# Reading an Antibody Interface Through Its Side Chains

The target is the putative Se/S carrier protein-like domain-containing protein from Eubacteriales.

Target sequence: MYCVAVLDSGNFVLSLCRALEKKGYVFEVISTPCQIAKGGCGYCLRFPEKYKDLVINEGFANLTPVREIYRVVNEVTKNRYVRIY

Starting antibody Fv, numbered sequentially along each chain: VH: EVQLVESGGGLVQPGGSLRLSCAASGFTLSHYAMSWVRQAPGKGLEWVSLILGDTFRYYADSVKGRFIISRDNSKNTLYLQMNSLRAEDTAVYYCARIGYLSAIDVWGQGTTVTVSS VL: DIQLTQSPSFLSASVGDRVTITCRASQGKVKAVAWYQQKPGKAPKLLIYGSSKLYSGVPSRFSGSGSGTEFKLTISSLQPEDFATYYCQQMSTNIKYTFGQGTRLEIK

Predicted structure:
């Protein structure tokens, strides 16, 4: 099961992604899905749900805090996003 | 209105235990890093503990091994279990919500703990 | 561990004065400083976050500056309600919070 994390800006997402890579965690940066985009285009971080707490903690320590997390529910024709954080 | 209300302070003998509670309203407590900060009479602010996510807990060296931070999401309440209390633990204890860039953006009014014979 | 030392520890000033309080870190690893105001018998309140960003509802006479090891809180024209104790704060990358020892600002 995958999650996406929304941060305050694309620069914050990239910074968090780099911080996680330095610790050996390689996750995807994706364009923010339209269903959860609230004010424009951007990036979010995609990762397996078992890493939810790790991603939250690293965001906090890196001063790039995670604002929201959505679980990705894969459906036949599209993905659905359920807020879990 | 966002609010934090501490309770559970009181007078306790050295070596005793006490549990502080912090009721949060106006926001979901588990979506924020939460902290305890204390202030001894006439002294400055001293960070005590922080809880983040489901599994991360952090403590000041002075309380590590004696204090346990926890929360109950169903009650939207933060706790501090204080064991093996010492006179130097005497303070007002503040519940604190962490906002942007590690800053504390919401403080409770504090609850007083007095450790004395 | 990073320690924060404020100077001065005590300051006497008059209404209308420009006041500057300095917060110095023991190491150059500090990314962001927050500043708090505390009046007797009250909880602290946030003034400045991110070293220089004014928190919502805080008067514009308050400002913050600095980077590396030295950070400053400035009150451009002191008002009667500004007499209080001021604290700086940082969080280290291993998630330890440190406060400065405080600066007490009193009426001259």
């Amino acid at each position: 099961m995958y999650c996406v994390a929304v941060l305050d800006s694309g620069n914050f997402v990239l910074s968090l992604c780099r911080a996680l890579e330095k610790k050996g965690y390689v996750f995807e940066v994706i364009s923010t899905p339209c269903q959860i985009a609230k004010g424009g285009c951007g990036y979010c971080l995609r990762f397996p749900e078992k890493y939810k707490d790790l991603v939250i903690n690293e965001g906090f320590a890196n001063l790039t805090p995670v604002r929201e997390i959505y679980r990705v529910v894969n459906e036949v024709t599209k993905n659905r996003y359920v807020r879990i954080y | 209105e966002v609010q934090l209300v501490e309770s559970g302070g009181g007078l306790v003998q050295p070596g005793g235990s006490l549990r502080l509670s912090c009721a949060a309203s106006g926001f979901t407590l588990s979506h924020y890093a939460m902290s305890w900060v204390r202030q001894a009479p006439g002294k400055g602010l001293e960070w005590v503990s922080l809880i983040l996510g489901d599994t991360f807990r952090y403590y000041a060296d002075s309380v590590k091994g004696r204090f346990i931070i926890s929360r109950d999401n169903s009650k939207n309440t933060l706790y501090l279990q204080m064991n093996s209390l010492r006179a130097e633990d005497t303070a007002v204890y503040y519940c604190a919500r962490i906002g942007y860039l590690s800053a504390i953006d919401v403080w409770g009014q504090g609850t007083t703990v007095t450790v004395s014979s | 561990d990073i320690q924060l030392t404020q100077s001065p520890s005590f300051l006497s000033a008059s209404v209308g004065d420009r006041v500057t309080i300095t917060c110095r870190a023991s190491q150059g690893k500090v990314k962001a400083v927050a500043w708090y105001q505390q009046k007797p018998g009250k909880a602290p309140k946030l003034l400045i976050y991110g070293s220089s960003k004014l928190y919502s509802g805080v008067p514009s006479r308050f400002s913050g500056s600095g980077s590396g090891t030295e950070f400053k809180l400035t009150i451009s024209s002191l008002q009667p309600e500004d007499f209080a104790t001021y604290y700086c704060q940082q969080m280290s990358t291993n998630i330890k919070y440190t406060f400065g020892q405080g600066t007490r600002l009193e009426i001259k």

All structures and effects here come from comparing computed predictions, not from measurement.

## Heavy-chain Y32I + light-chain I95T

Heavy-chain Y32 grazes target Y85, while light-chain I95 rests on target F60 and A61. Is this candidate worth pursuing for binding?

Prediction: No, it binds worse. No reliable pose emerges. Polar threonine may suit F60 poorly, though neither change is tested alone.

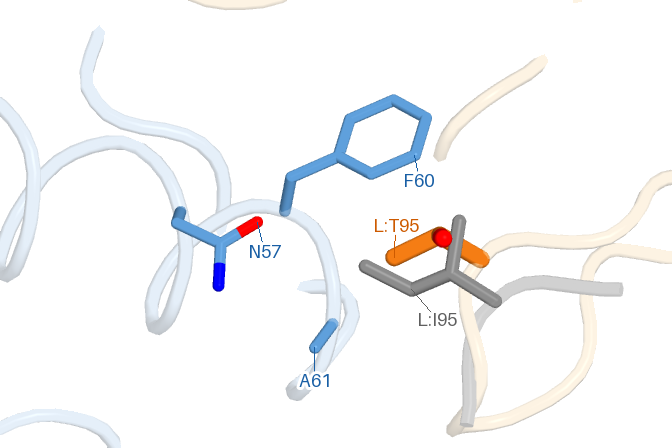
Light-chain I95T beside target N57, F60 and A61, with the old side chain gray, the new orange and the target's residues blue. In every panel, a dashed line is a polar contact in that particular model; some don't hold up in repeat predictions, and the text doesn't count them.

## Heavy-chain L50F + F56Y + Y58K

In CDR-H2, L50 touches target F60, F56 lies against target D53 and N57, and Y58 hydrogen-bonds to that N57. Does this candidate bind more tightly or more loosely than the reference, still the starting design?

Prediction: Far more loosely. Its placement is uncertain. Crowding at F60 or losing the hydrogen bond could be responsible.

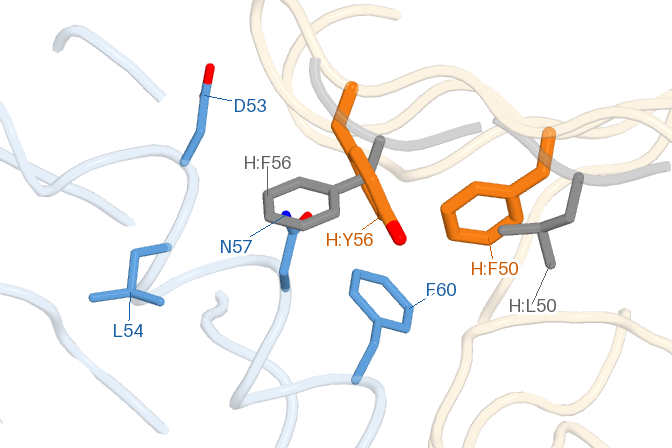
Heavy-chain L50F + F56Y near target D53, L54, N57 and F60.

## Heavy-chain Y100D

Y100, in CDR-H3, lies against target D8 and R67, hydrogen-bonding to the latter. How does aspartate affect the favourability of binding?

Prediction: It is about the same, so the reference stays. Aspartate forms a salt bridge with R67, which may offset the lost tyrosine contacts.

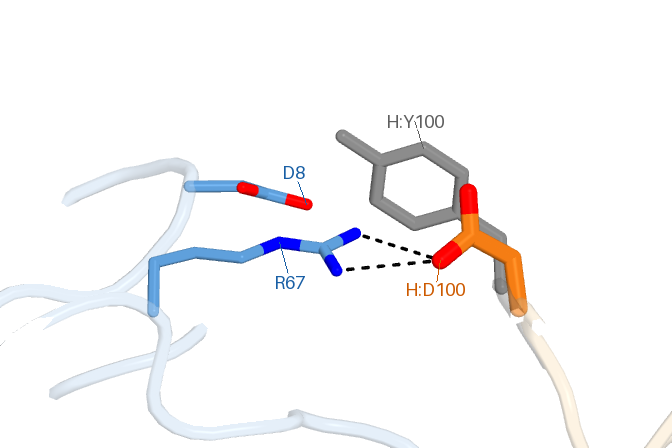
Heavy-chain Y100D beside target D8 and R67.

## Heavy-chain H31M + T55N + L101M

H31 meets target Y85 through packing and a backbone hydrogen bond. T55 hydrogen-bonds to target D53, and L101 brushes target L63. Does binding go down?

Prediction: Yes, it goes down. The model settles on no clear pose. Disturbed hydrogen bonding to D53 is one possible cause.

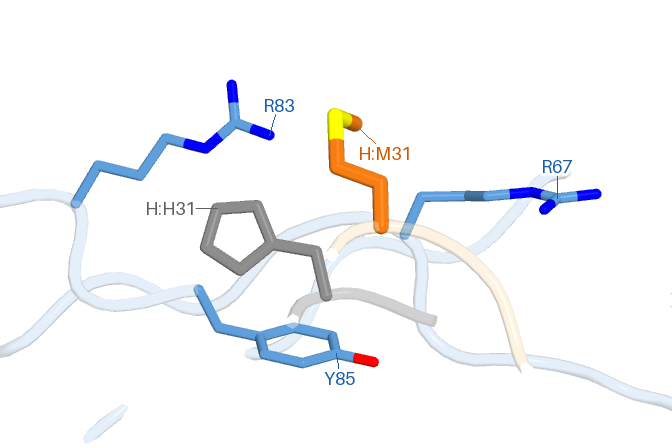
Heavy-chain H31M near target R67, R83 and Y85.

## Heavy-chain I98R

I98, in CDR-H3, sits against target F60. Gain, loss or no change?

Prediction: A large loss. No dependable pose results. Arginine is long and charged, so it probably fits badly among the nonpolar side chains around F60.

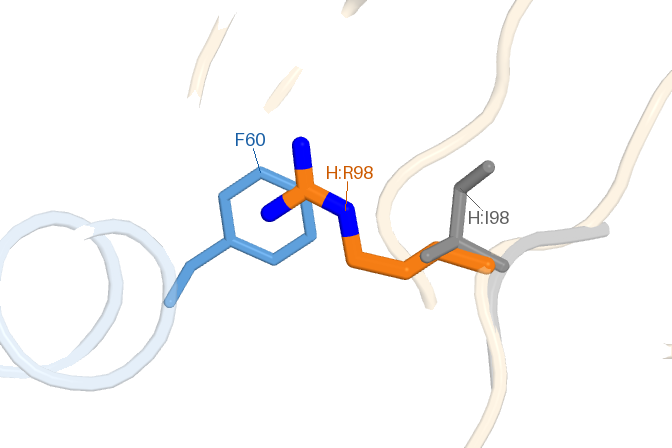
Heavy-chain I98R laid onto the reference pose beside target F60.

## Heavy-chain D54T

D54, in CDR-H2, forms a salt bridge with target K52. It also touches target D53 and makes a backbone hydrogen bond there, despite their like charges. Would you label threonine a gain, a loss or neutral?

Prediction: A loss. The pose is uncertain, but giving up the salt bridge may cost more than relieving the repulsion saves.

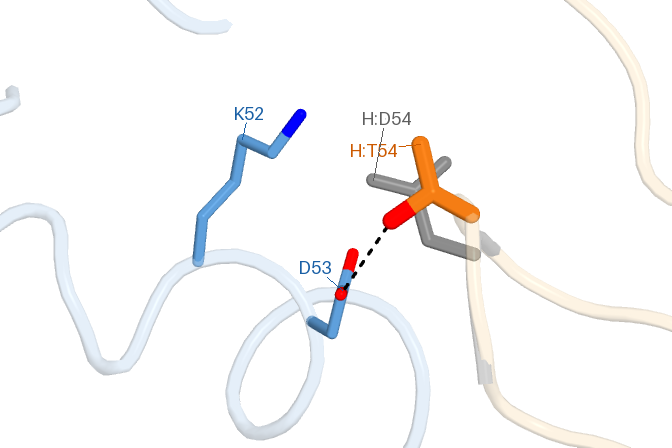
Heavy-chain D54T beside target K52 and D53.

## Heavy-chain A33V + Y58I + S102I

A33 contacts target F60, Y58 hydrogen-bonds to target N57, and S102 skims target L63. Are these changes worth pursuing?

Prediction: No, the candidate binds worse. Its contacts cannot be trusted. Isoleucine cannot replace tyrosine's hydrogen bond, and valine may crowd F60.

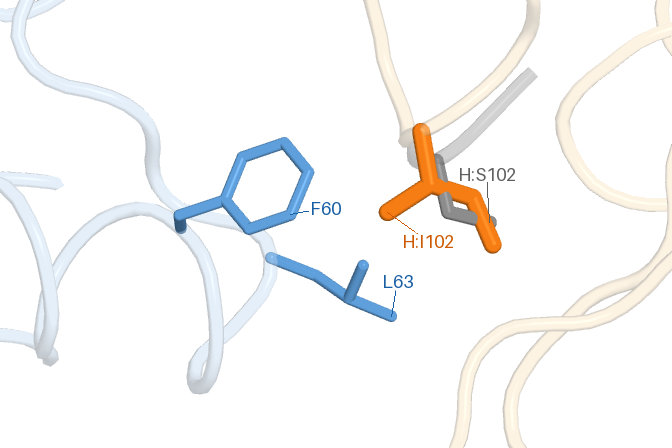
Heavy-chain S102I near target F60 and L63.

## Heavy-chain G53N + Y100F + light-chain K31Y

Heavy-chain G53 grazes target D53, and heavy-chain Y100 contacts target D8 and R67. Light-chain K31 leans on target L63. Is binding tighter or looser than in the reference?

Prediction: Much looser. No convincing pose appears. Phenylalanine lacks tyrosine's hydrogen-bonding hydroxyl, and a ring may fit poorly beside L63, but the effects cannot be separated.

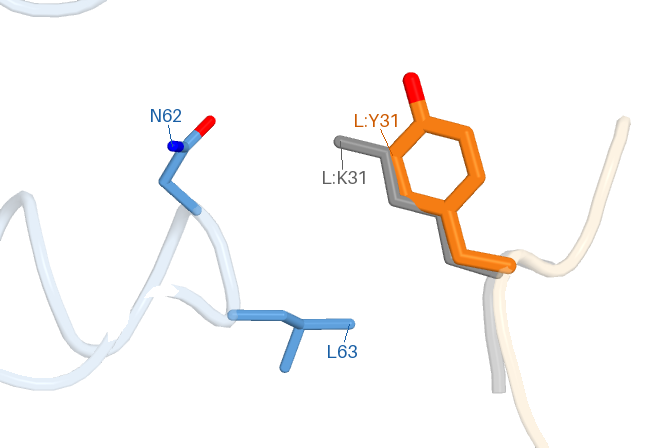
Light-chain K31Y laid onto the reference pose near target N62 and L63.

## Heavy-chain A33Y + L52P + Y100G

A33 and L52 both touch target F60, with L52 also reaching target I56 and N57. Y100 meets target D8 and R67. What happens to the favourability of binding?

Prediction: It falls sharply. The placement is unresolved, and each change is suspect: tyrosine adds bulk, proline may distort CDR-H2, and glycine removes a contacting side chain.

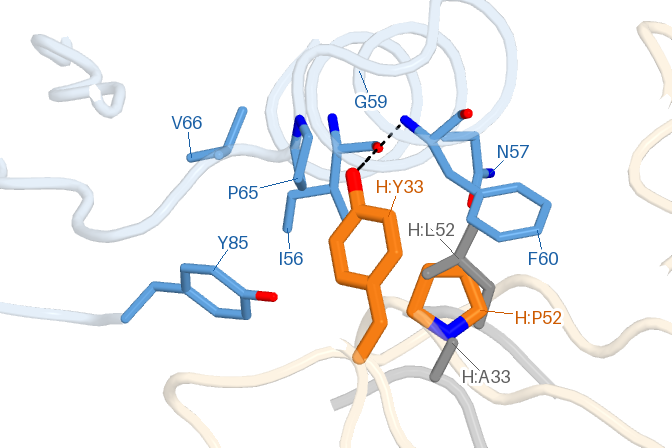
Heavy-chain A33Y + L52P among target residues including I56, N57 and F60.

## Heavy-chain G53N

G53, in CDR-H2, only brushes target D53. With asparagine as the sole change, does binding go down?

Prediction: No, it goes up, and this candidate becomes the reference. The asparagine merely grazes target D53 and I56, so the benefit may be indirect. Heavy-chain T55 gains packing against target D53, while heavy-chain Y100 hydrogen-bonds to target D8 and reaches target P65. Meanwhile, heavy-chain H31 and L52 lose their contacts with target Y85 and I56, respectively.

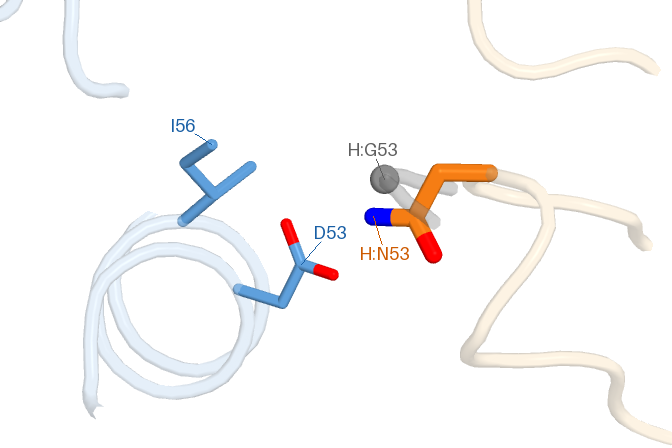
Heavy-chain G53N beside target D53 and I56.

## Heavy-chain H31Y + light-chain T93K

Heavy-chain H31 now has no lasting contact, and light-chain T93 skims target A61. Gain, loss or no change?

Prediction: Essentially no change, and neither is kept. Tyrosine finds no steady partner and lysine still only skims A61, which may explain the tie.

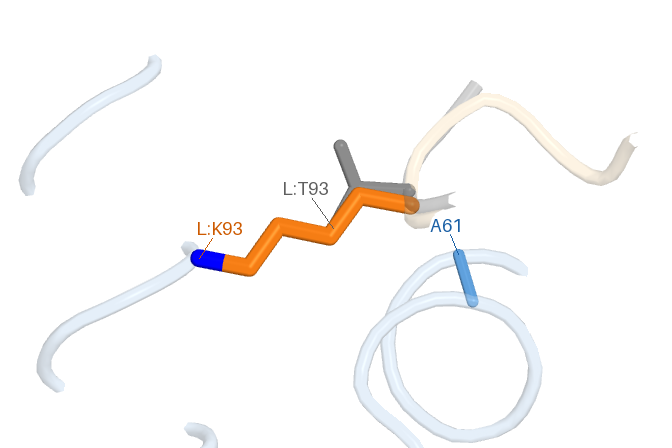
Light-chain T93K near target A61.

## Heavy-chain L52I + light-chain A32L + T93K

Heavy-chain L52 rests on target N57 and F60. Light-chain A32 and T93 just reach target L63 and A61, respectively. Which label fits: gain, loss or neutral?

Prediction: A large gain, giving a new reference. The pose shifts, and heavy-chain I52 adds target I56 to its contacts. Light-chain L32 covers target L63 and P65, and light-chain K93 also meets L63. Heavy-chain H31 engages target R83 and I84, while heavy-chain L50 leaves target F60 and heavy-chain Y100 loses its contacts with target D8 and P65. Fuller nonpolar packing probably helps, but no single change can take the credit.

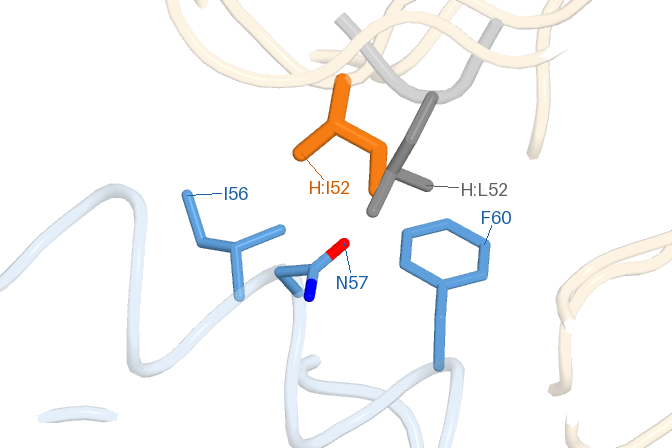
Heavy-chain L52I beside target I56, N57 and F60.

## Heavy-chain H31G + light-chain L32T

Heavy-chain H31 lies along target R83, I84 and Y85, hydrogen-bonding to the R83 backbone. Light-chain L32 covers target L63 and P65. Is this pair worth pursuing?

Prediction: No, it binds far worse. The pose becomes unreliable. Both changes shrink contacting side chains, plausibly leaving those surfaces uncovered.

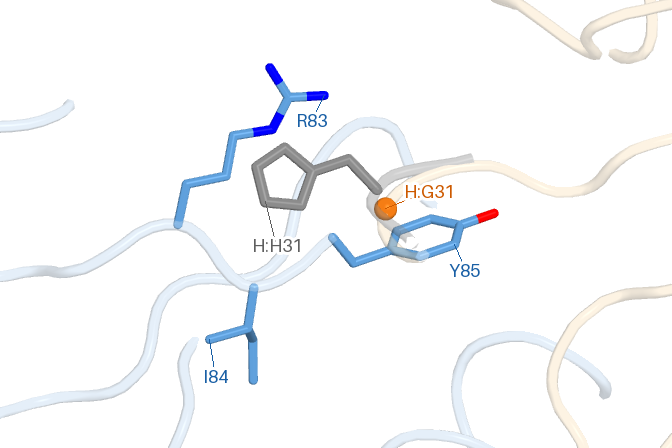
Heavy-chain H31G laid onto the reference pose beside target R83, I84 and Y85.

## Heavy-chain F56L + Y100F

F56 presses against target D53 and N57, and Y100 against target R67. Does the candidate hold more tightly or more loosely?

Prediction: Far more loosely. Both new residues keep the same partners, although heavy-chain N53 and T55 lose packing against target D53. These contacts do not fully explain so large a drop.

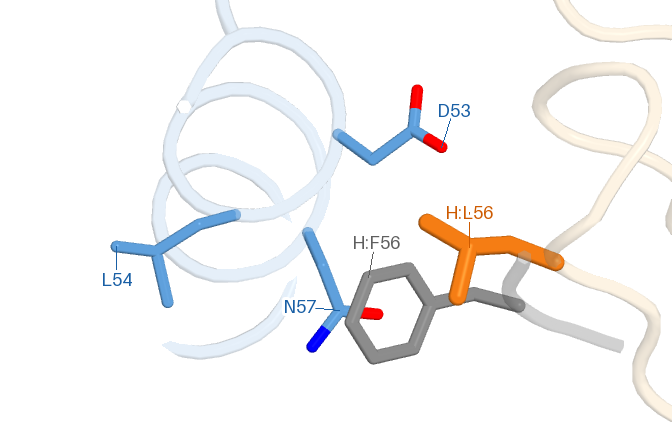
Heavy-chain F56L near target D53, L54 and N57.

## Heavy-chain N53G + S102L

Heavy-chain N53 now touches and hydrogen-bonds to target D53. S102, in CDR-H3, grazes target F60 and P65. How does the favourability of binding respond?

Prediction: It goes up, and both changes are kept. Leucine settles against F60 and P65, while glycine gives up the hydrogen bond. Heavy-chain L50 returns to target F60, and heavy-chain D54 regains its backbone hydrogen bond to the like-charged target D53. Light-chain K31 leaves target L63. Leucine's packing is a plausible cause, though it is not isolated.

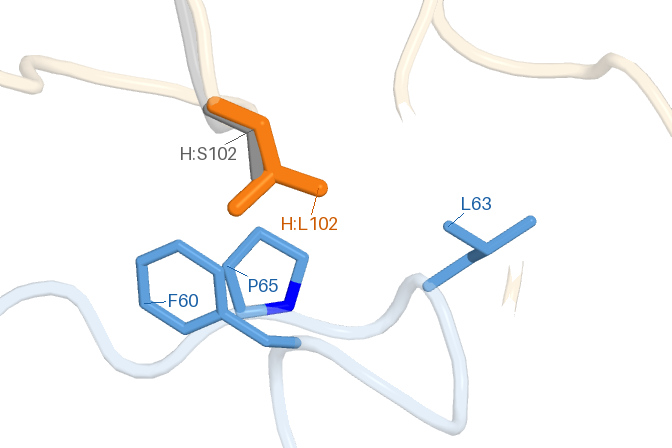
Heavy-chain S102L beside target F60, L63 and P65.

## What the target wants

The best design carries heavy-chain L52I + S102L and light-chain A32L + T93K, and is predicted to bind far better than the start.

Final sequence: VH: EVQLVESGGGLVQPGGSLRLSCAASGFTLSHYAMSWVRQAPGKGLEWVSLIIGDTFRYYADSVKGRFIISRDNSKNTLYLQMNSLRAEDTAVYYCARIGYLLAIDVWGQGTTVTVSS VL: DIQLTQSPSFLSASVGDRVTITCRASQGKVKLVAWYQQKPGKAPKLLIYGSSKLYSGVPSRFSGSGSGTEFKLTISSLQPEDFATYYCQQMSKNIKYTFGQGTRLEIK

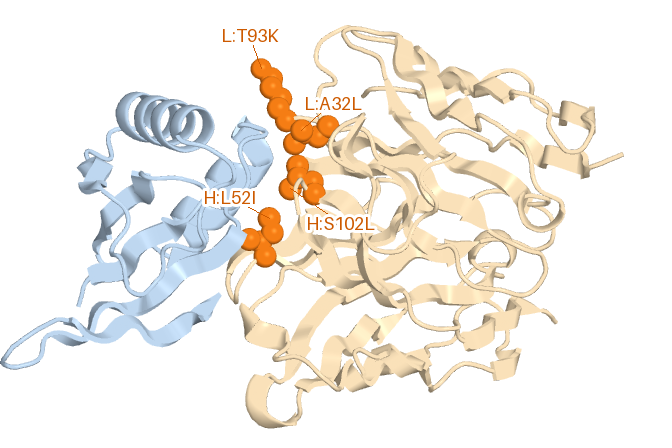
The final complex, with the target pale blue, the binder pale orange and side chains that differ from the start as orange spheres.

The predictions favor a nonpolar enclosure for target F60, built from heavy-chain A33, L50, I52, I98 and L102 with light-chain M91 and I95. They also favor leucines over the target loop holding L63 and P65, supplied by light-chain L32 and heavy-chain L101 and L102.

Around this core, the favored heavy chain offers hydrogen bonds from D54 and T55 to target D53, and from Y58 to target N57. It keeps rings at F56 against the target helix, H31 along the target's R83–Y85 strand, and Y100 beside target R67, although aspartate serves about as well there in the starting design.

The clearest changes to avoid are heavy-chain I98R and D54T, each unfavorable alone. Combined changes also caution against enlarging heavy-chain A33 or L50, and against trimming heavy-chain H31, heavy-chain F56 or light-chain L32.